Refining a two-helix minibinder against Giardia dolichol-phosphate mannosyltransferase

The target is dolichol-phosphate mannosyltransferase subunit 1 from Giardia intestinalis: MIYIILATYHEEDNIGAVIFHLARTLKDIFFLIVDDSEDNKTYDSMLQAFTALRSSNYKYIHRGHKYGLGTAYRCAMEELSLLTNHDNVESDDMVVILDADLSHDPCDIARLAMHMHKTGADIVVGSRYRNGGSVSGWPHRRIIISSTANFIAQTILGLQVTDCTSSMRVYRLAAIMSIISQTVSTGFSIQLELISLAVARGYQVSEVPIHFSERINGSSSLSHKEIYRFIMLIAHLWWKQRLVEAHKTLCGQ

The starting binder has 66 residues: SEREKRELRRAIRKAQMGLRHMARVAMREARGGSEAEKREVRDAEREMREIINDLIRYFRRELRAA

Structure prediction before any mutation:
């Protein structure tokens, strides 16, 4: 079973296409959609897509307010825990996460899933920065900030991934279930937090190159405050790693 | 410990060098562009350098207290 998590906020123009592309590319899929939109437009578009597919393989959760990406992930994973009842978890079950805005090519998910199968990785990240990956539609400021923030995370935390913030990922179900409840980030920093927790737990993280296309109608840029918080999260995770390692040493582990 | 402090200082130096490298690459791409584009690259590098300096101050303070 492949579980697909979509966190949405006013994605009525995109969500249908994302659903159709994934349903055409993958088999044995179930969608978990956490929608923070205040209106029902995203819901209506989703319903049209599933009606056209003649599919009921979804769960829609309407929160009606933008609570942050990390909270949407935890919400989706809590619902998935209830749906699977822990007794139905298979070793091959996957959780797919991607943005619902077509910035990612949904066809890349099959490449990520195949890479997990071939390598035995517990997490596969679609990397914009690995050789063969790319980004289009970003201003120079965004490129410098995003590349530098990823490099800082890599070097300070000792991570082997080049893209700690990509939203396109495939997780082994058991791996993300074991780490998601320990996350505290409410925003996009959840992406770094999940990788850091996975590495600390000894999970194998691997990467596949992807192309990311920024939406034309969005001029959303990272604010200085958001960048500062992300960098300070790196410092927090560095201390957390040191506390865990010190504890293991004292316990003879 | 002193080993951990040394490793952290090395990592921060690598981060500073990485910022310079990425800004240099971005400036090469902006070479044929407007002065506004070149200014954007310089301003982004300055912004990140200030945040890295704040990170350095944070670690110096915290490691002294430990």
């Amino acid at each position: 079973m492949i579980y697909i998590i979509l966190a949405t906020y006013h994605e009525e123009d995109n969500i249908g296409a994302v659903i159709f592309h994934l349903a055409r590319t993958l088999k044995d899929i179930f969608f978990l959609i956490v929608d923070d939109s205040e209106d029902n437009k995203t819901y209506d578009s989703m319903l049209q897509a599933f009606t056209a597919l003649r599919s009921s393989n979804y769960k829609y959760i309407h929160r009606g307010h933008k609570y942050g990406l990390g909270t949407a992930y935890r919400c989706a994973m809590e619902e998935l825990s209830l749906l699977t009842n822990h007794d139905n978890v298979e070793s091959d079950d996957m959780v797919v996460i991607l943005d619902a805005d077509l910035s990612h090519d949904p066809c890349d998910i099959a490449r990520l899933a195949m890479h997990m199968h071939k390598t035995g990785a517990d997490i596969v990240v679609g990397s914009r920065y690995r050789n063969g990956g790319s980004v289009s539609g970003w201003p120079h400021r965004r490129i410098i900030i995003s590349s530098t923030a990823n490099f800082i995370a890599q070097t300070i935390l000792g991570l082997q991934v080049t893209d700690c913030t990509s939203s396109m990922r495939v997780y082994r179900l058991a791996a993300i279930m074991s780490i998601i409840s320990q996350t505290v980030s409410t925003g996009f920093s959840i992406q770094l937090e999940l990788i850091s927790l996975a590495v600390a737990r000894g999970y194998q993280v691997s990467e596949v190159p992807i192309h990311f296309s920024e939406r034309i109608n969005g001029s959303s840029s990272l604010s200085h405050k958001e960048i500062y918080r992300f960098i300070m999260l790196i410092a927090h995770l560095w201390w957390k790693q040191r506390l865990v390692e010190a504890h293991k040493t004292l316990c003879g582990q | 410990s002193e080993r951990e402090k040394r490793e952290l200082r090395r990592a921060i130096r690598k981060a500073q060098m990485g910022l310079r490298h990425m800004a240099r690459v971005a400036m090469r791409e902006a070479r044929g562009g407007s002065e506004a584009e070149k200014r954007e690259v310089r301003d982004a590098e300055r912004e990140m350098r200030e945040i890295i300096n704040d990170l350095i101050r944070y670690f110096r303070r915290e490691l002294r207290a430990a």

The binder's two helices lie against a mostly helical site that spans target residues 139 to 156 and 224 to 242. His140 and Arg141 sit at one end, and Trp238, Trp239 and Arg242 at the other, with a largely hydrophobic stretch between them. All structures and binding effects here come from computation, not experiment. Each step makes one substitution in the reference, the best design so far.

1. Leu55Ile changes a residue in the binder's second helix that rests against the target's Ile231 and Met232. Predicted binding is reduced. Isoleucine keeps both contacts and adds Tyr228, but the binder's Asp54 loses that tyrosine and its Tyr58 leaves Ala235. Branching closer to the backbone may disturb how these neighbours fit. The starting design remains the reference.

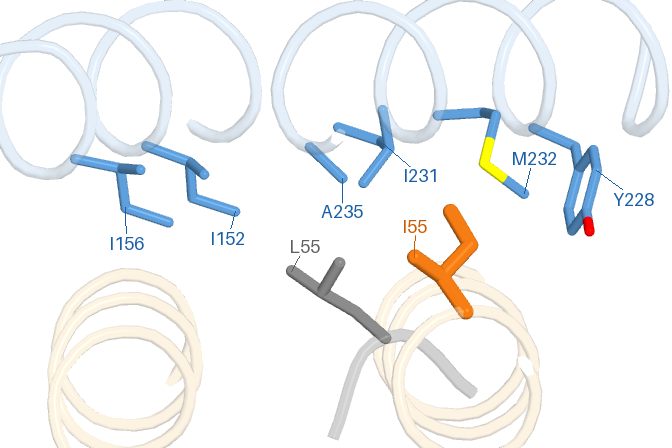
Leu55Ile near the target's Tyr228, Ile231 and Met232, with the old side chain in gray, the new one in orange and target residues in blue. The close-ups each come from a single predicted structure, whose polar contacts are dashed; the description keeps to bonds found in a majority of the models.

2. Leu19Met, in the first helix, replaces a leucine that touches the target's Thr148. The variant ranks better and becomes the reference. Methionine itself has no lasting target contact, but the binder's Glu7 gains a salt bridge to Arg242, and its Ala11 moves from Thr155 and Ile156 to Trp238. The benefit is probably indirect, with the helix settling into a different position.

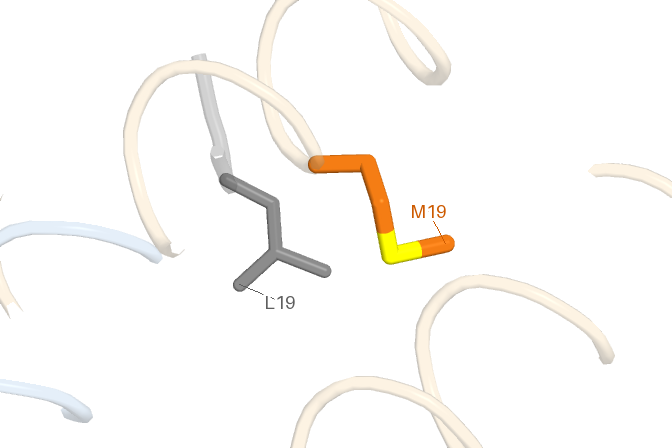
Leu19Met, with the old binder laid onto the new pose and no target residue near enough to draw.

3. Glu50Asp shortens a second-helix side chain that has no regular partner on the target. The result is a large predicted loss. Aspartate has no partner either, yet the binder's Ala11 leaves Trp238 and its Lys14 loses a hydrogen bond to the backbone of Thr155. Local contacts do not explain this, though aspartate's lower helix propensity may contribute.

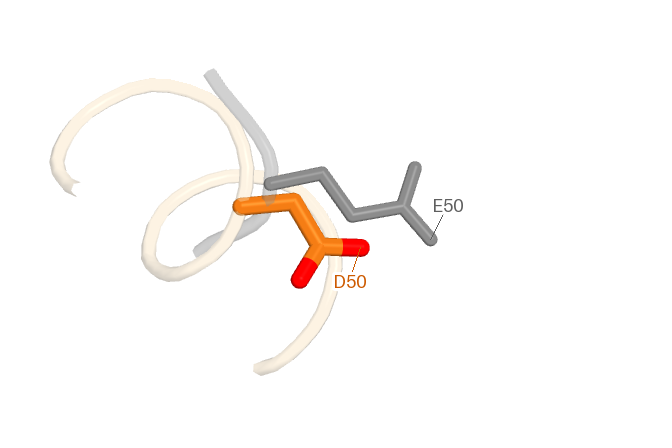
Glu50Asp, with no target residue close enough to show.

4. Glu62Ser alters a residue near the end of the second helix that leans on the target's Trp239. It ranks far worse. Serine still touches the tryptophan, but the binder's Glu7 loses its salt bridge to Arg242. A smaller side chain that is less suited to helices may support this end of the interface poorly.

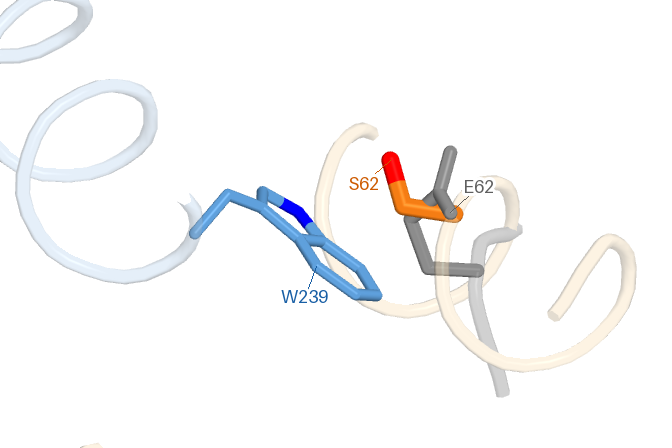
Glu62Ser beside the target's Trp239.

5. Glu7Gln removes the charge from a first-helix residue that touches the target's Trp238 and pairs with Arg242. Predicted binding is sharply reduced. Glutamine holds neither contact, and the binder's Ala11 also parts from Trp238. Since the two side chains are nearly the same size, charge is the likely difference.

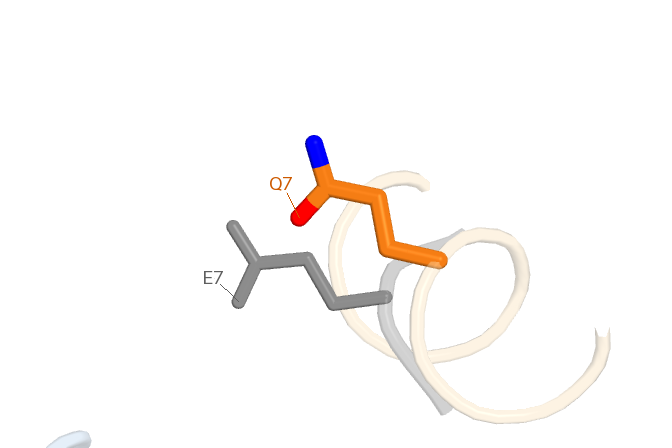
Glu7Gln, with the old binder overlaid on the new pose and no target residue in drawing range.

6. Glu29Asn changes a first-helix residue that hydrogen-bonds to the target's His140 and lies against Ile143. This is predicted to weaken binding greatly. Asparagine keeps no stable contact, and a new hydrogen bond from the binder's Glu37 to His140 does not compensate. The histidine may be better served by glutamate's reach, its charge, or both.

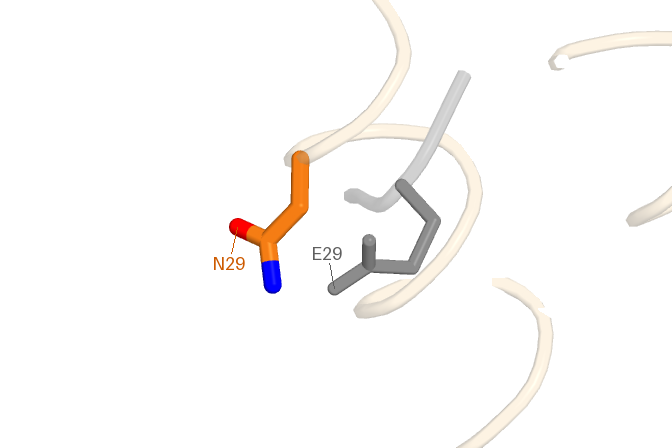
Glu29Asn, with the old binder placed on the new pose and no target residue nearby to draw.

7. Glu7Asp shortens the acid that meets the target's Trp238 and Arg242. Predicted binding is essentially unchanged, and the reference keeps Glu7. Aspartate preserves both contacts, salt bridge included. Set beside the glutamine result, this suggests that negative charge matters more here than length.

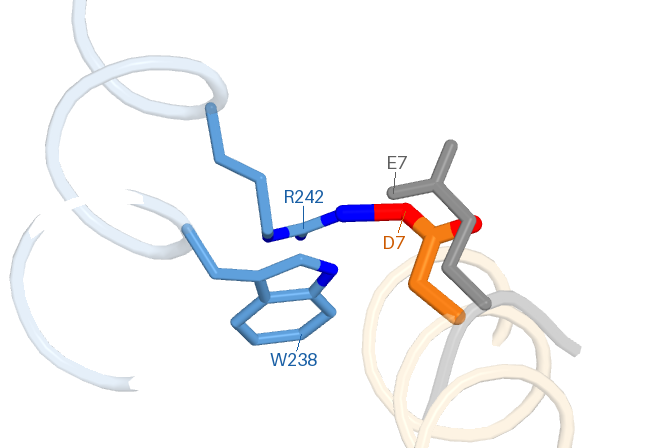
Glu7Asp with the target's Trp238 and Arg242.

8. Val41Ile enlarges a second-helix residue that sits against the target's His140 and Ile144. The design ranks much worse. Isoleucine touches the same residues, while the distant first-helix contacts of Glu7 with Arg242 and Ala11 with Trp238 disappear. The spot may be too snug for an extra carbon, so that the binder shifts.

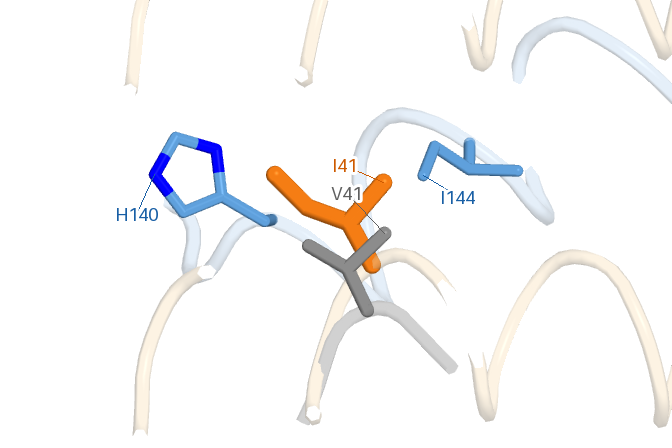
Val41Ile against the target's His140 and Ile144.

9. Glu7Pro puts a ring in place of the acid that engages the target's Trp238 and Arg242. A large predicted loss follows. Proline makes no persistent contact, and the binder's Ala11 returns to Thr155 and Ile156. The missing charge could account for this, and proline may also distort the helix.

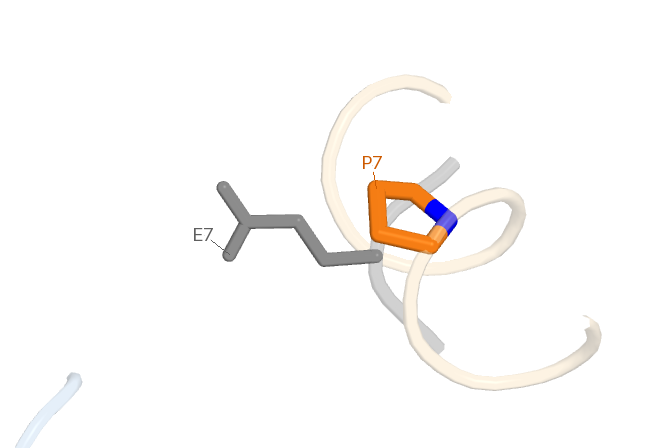
Glu7Pro, with the old binder superimposed on the new pose and no target residue close enough to include.

10. Met17Leu exchanges a first-helix residue that lies on the target's Phe151. Predicted binding falls steeply. Leucine does not keep hold of the ring, and the binder's Ala11 again trades Trp238 for Thr155 and Ile156. Both side chains are hydrophobic, so methionine's longer, more flexible shape is probably what lets it reach.

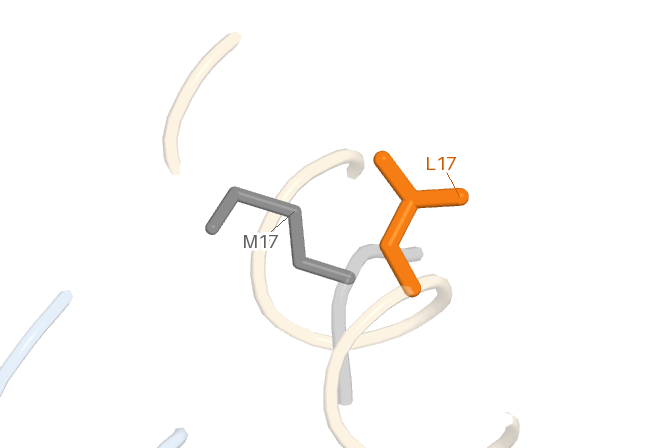
Met17Leu, with the old binder laid over the new pose and no target residue within drawing distance.

11. Lys14Asp replaces a first-helix lysine that runs along the target's Thr155 and Ile156 and hydrogen-bonds to the Thr155 backbone. It ranks far below the reference. Aspartate only grazes Phe151. It is short and cannot donate a hydrogen bond to a backbone carbonyl, so it likely fills neither of lysine's roles.

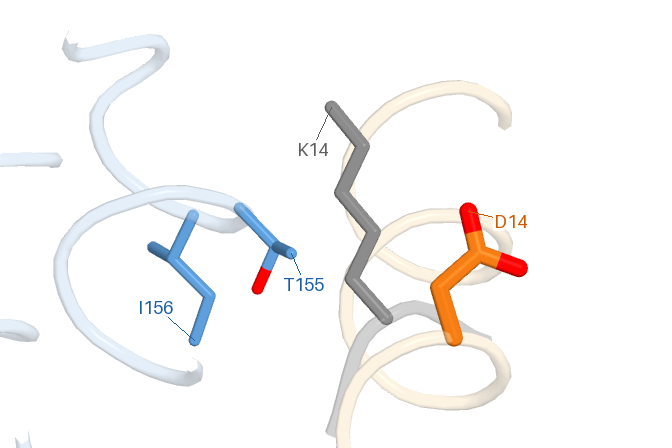
Lys14Asp near the target's Thr155 and Ile156.

12. Ala44Glu adds bulk and charge where the second helix fits against the target's Arg141 and Ile144. Predicted binding is greatly reduced. No reliable bound arrangement emerges, so new contacts cannot be read. A nearby arginine might seem to invite an acid, but there is probably too little room for one.

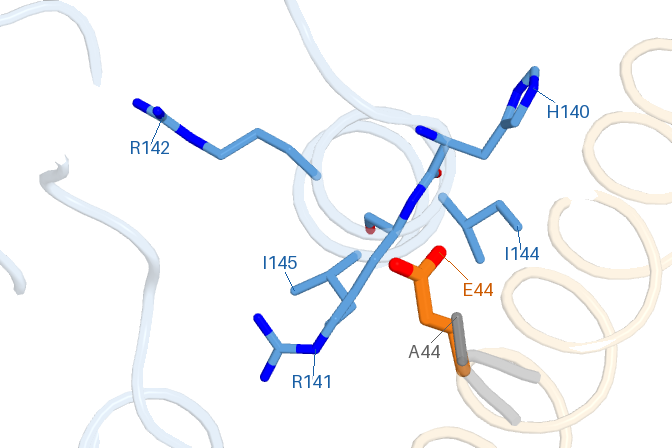
Ala44Glu, with the variant laid onto the earlier design's pose beside the target's His140, Arg141 and Ile144.

13. Glu40Arg reverses the charge of a second-helix residue that hydrogen-bonds to the backbone of the target's His140 and Arg141. The predicted loss is large. Here too the binder's placement is uncertain. Glutamate likely accepts hydrogen bonds from exposed backbone amides at the start of a target helix, which arginine's side chain cannot do.

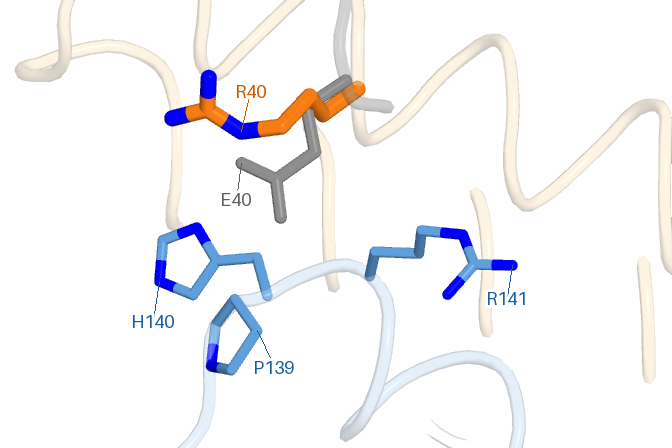
Glu40Arg near the target's Pro139, His140 and Arg141.

14. Glu7Arg puts a positive charge where the binder touches the target's Trp238 and pairs with Arg242. This variant ranks far worse. The new arginine finds no consistent partner, and the binder's Lys14 loses Ile156 and its hydrogen bond to Thr155. Repulsion from Arg242 is plausible, but neutral replacements also fare badly, so losing the acid may be enough.

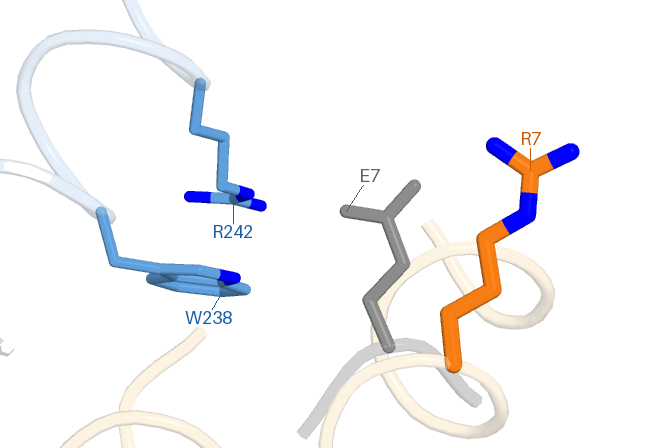
Glu7Arg alongside the target's Trp238 and Arg242.

15. Met22Asn makes a first-helix residue polar where it meets the target's Thr148. The substitution is predicted to weaken binding substantially. Asparagine does hydrogen-bond to Thr148, but the binder's Glu7 loses its salt bridge. The new bond probably cannot replace methionine's nonpolar bulk on this largely hydrophobic surface.

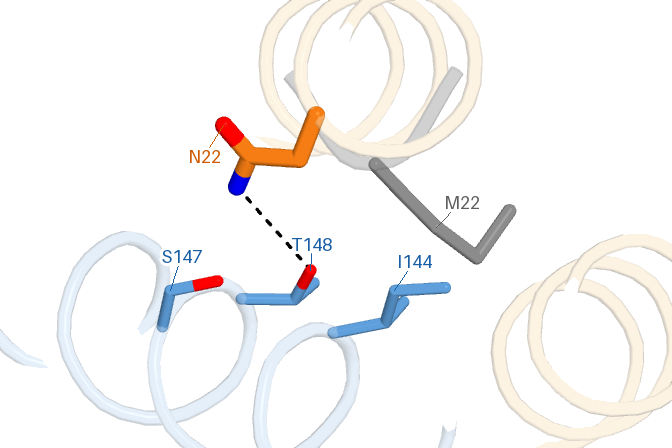
Met22Asn with the target's Ile144, Ser147 and Thr148.

16. Glu4Leu changes a residue near the start of the first helix. It pairs with the target's Arg242 in the starting design, but in the reference it only brushes Trp239. Predicted binding is improved, and this variant becomes the reference. Leucine nestles against Trp238 and Trp239, while the binder's Met22 gains Ile144 and its Glu37 hydrogen-bonds to His140. With Glu7 already serving Arg242, position 4 seems better spent covering the aromatic rings.

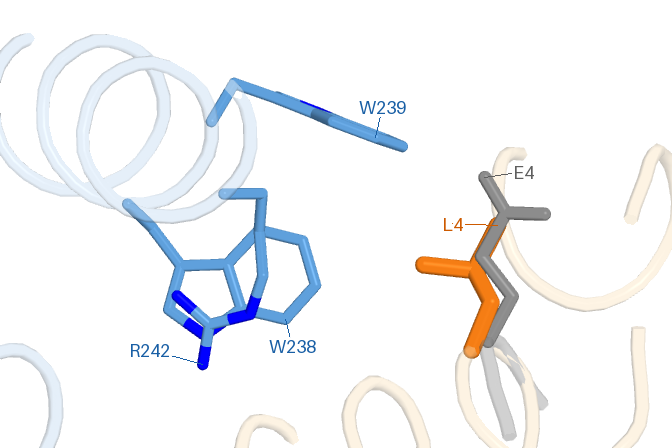
Glu4Leu beside the target's Trp238, Trp239 and Arg242.

17. Glu47Leu replaces a second-helix residue that forms a salt bridge with the target's Arg141 and a hydrogen bond with His224. Predicted binding is much reduced. Leucine touches His224 but can make neither polar interaction, and the binder's Leu4 slips off Trp239. Unlike position 4, this glutamate has polar partners, which likely explains why the same exchange ranks so differently.

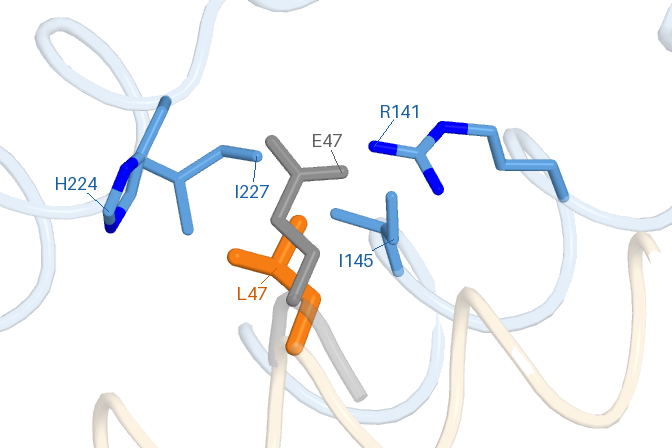
Glu47Leu among the target's Arg141, Ile145, His224 and Ile227.

The best design carries Leu19Met and Glu4Leu. It ranks far better than the start, and its interface is predicted with confidence: SERLKRELRRAIRKAQMGMRHMARVAMREARGGSEAEKREVRDAEREMREIINDLIRYFRRELRAA

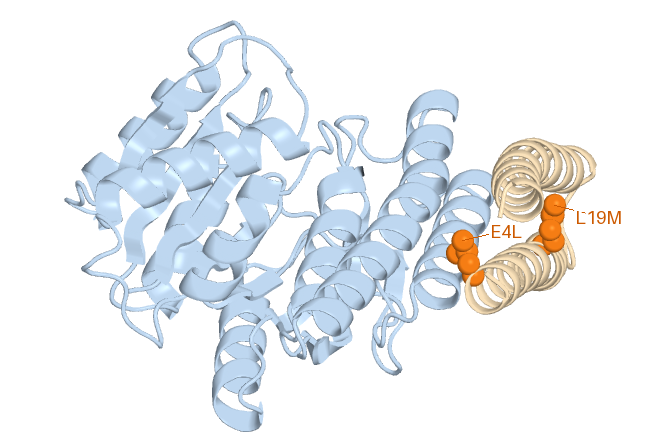
The whole final complex, with the target in pale blue, the binder in pale orange and the side chains that differ from the start as orange spheres.

The predictions favor a binder with a hydrophobic middle and well-placed acids around it. At the tryptophan end, they favor leucine at binder position 4 against the target's Trp238 and Trp239, glutamate or aspartate at 7 for Arg242, and glutamate over serine at 62. At the other end, they favor glutamates at 29 for His140, at 40 for the backbone of His140 and Arg141, and at 47 for Arg141 and His224.

In between, the preferred binder residues are long ones on the first helix: Lys14 along the target's Thr155 and Ile156, Met17 on Phe151, and Met22 on Ile144 and Thr148. Met19 seems to help indirectly. On the second helix, the binder's Met48, Ile51, Ile52, Tyr58 and Phe59 cover much of the hydrophobic surface, though no step tests them.

The changes to avoid, by these predictions, are removing an acid that has a polar partner, shortening the first helix's long contact residues, and enlarging the binder's Val41 or Ala44. Even conservative swaps need checking, since Leu55Ile and Glu50Asp both reduce predicted binding.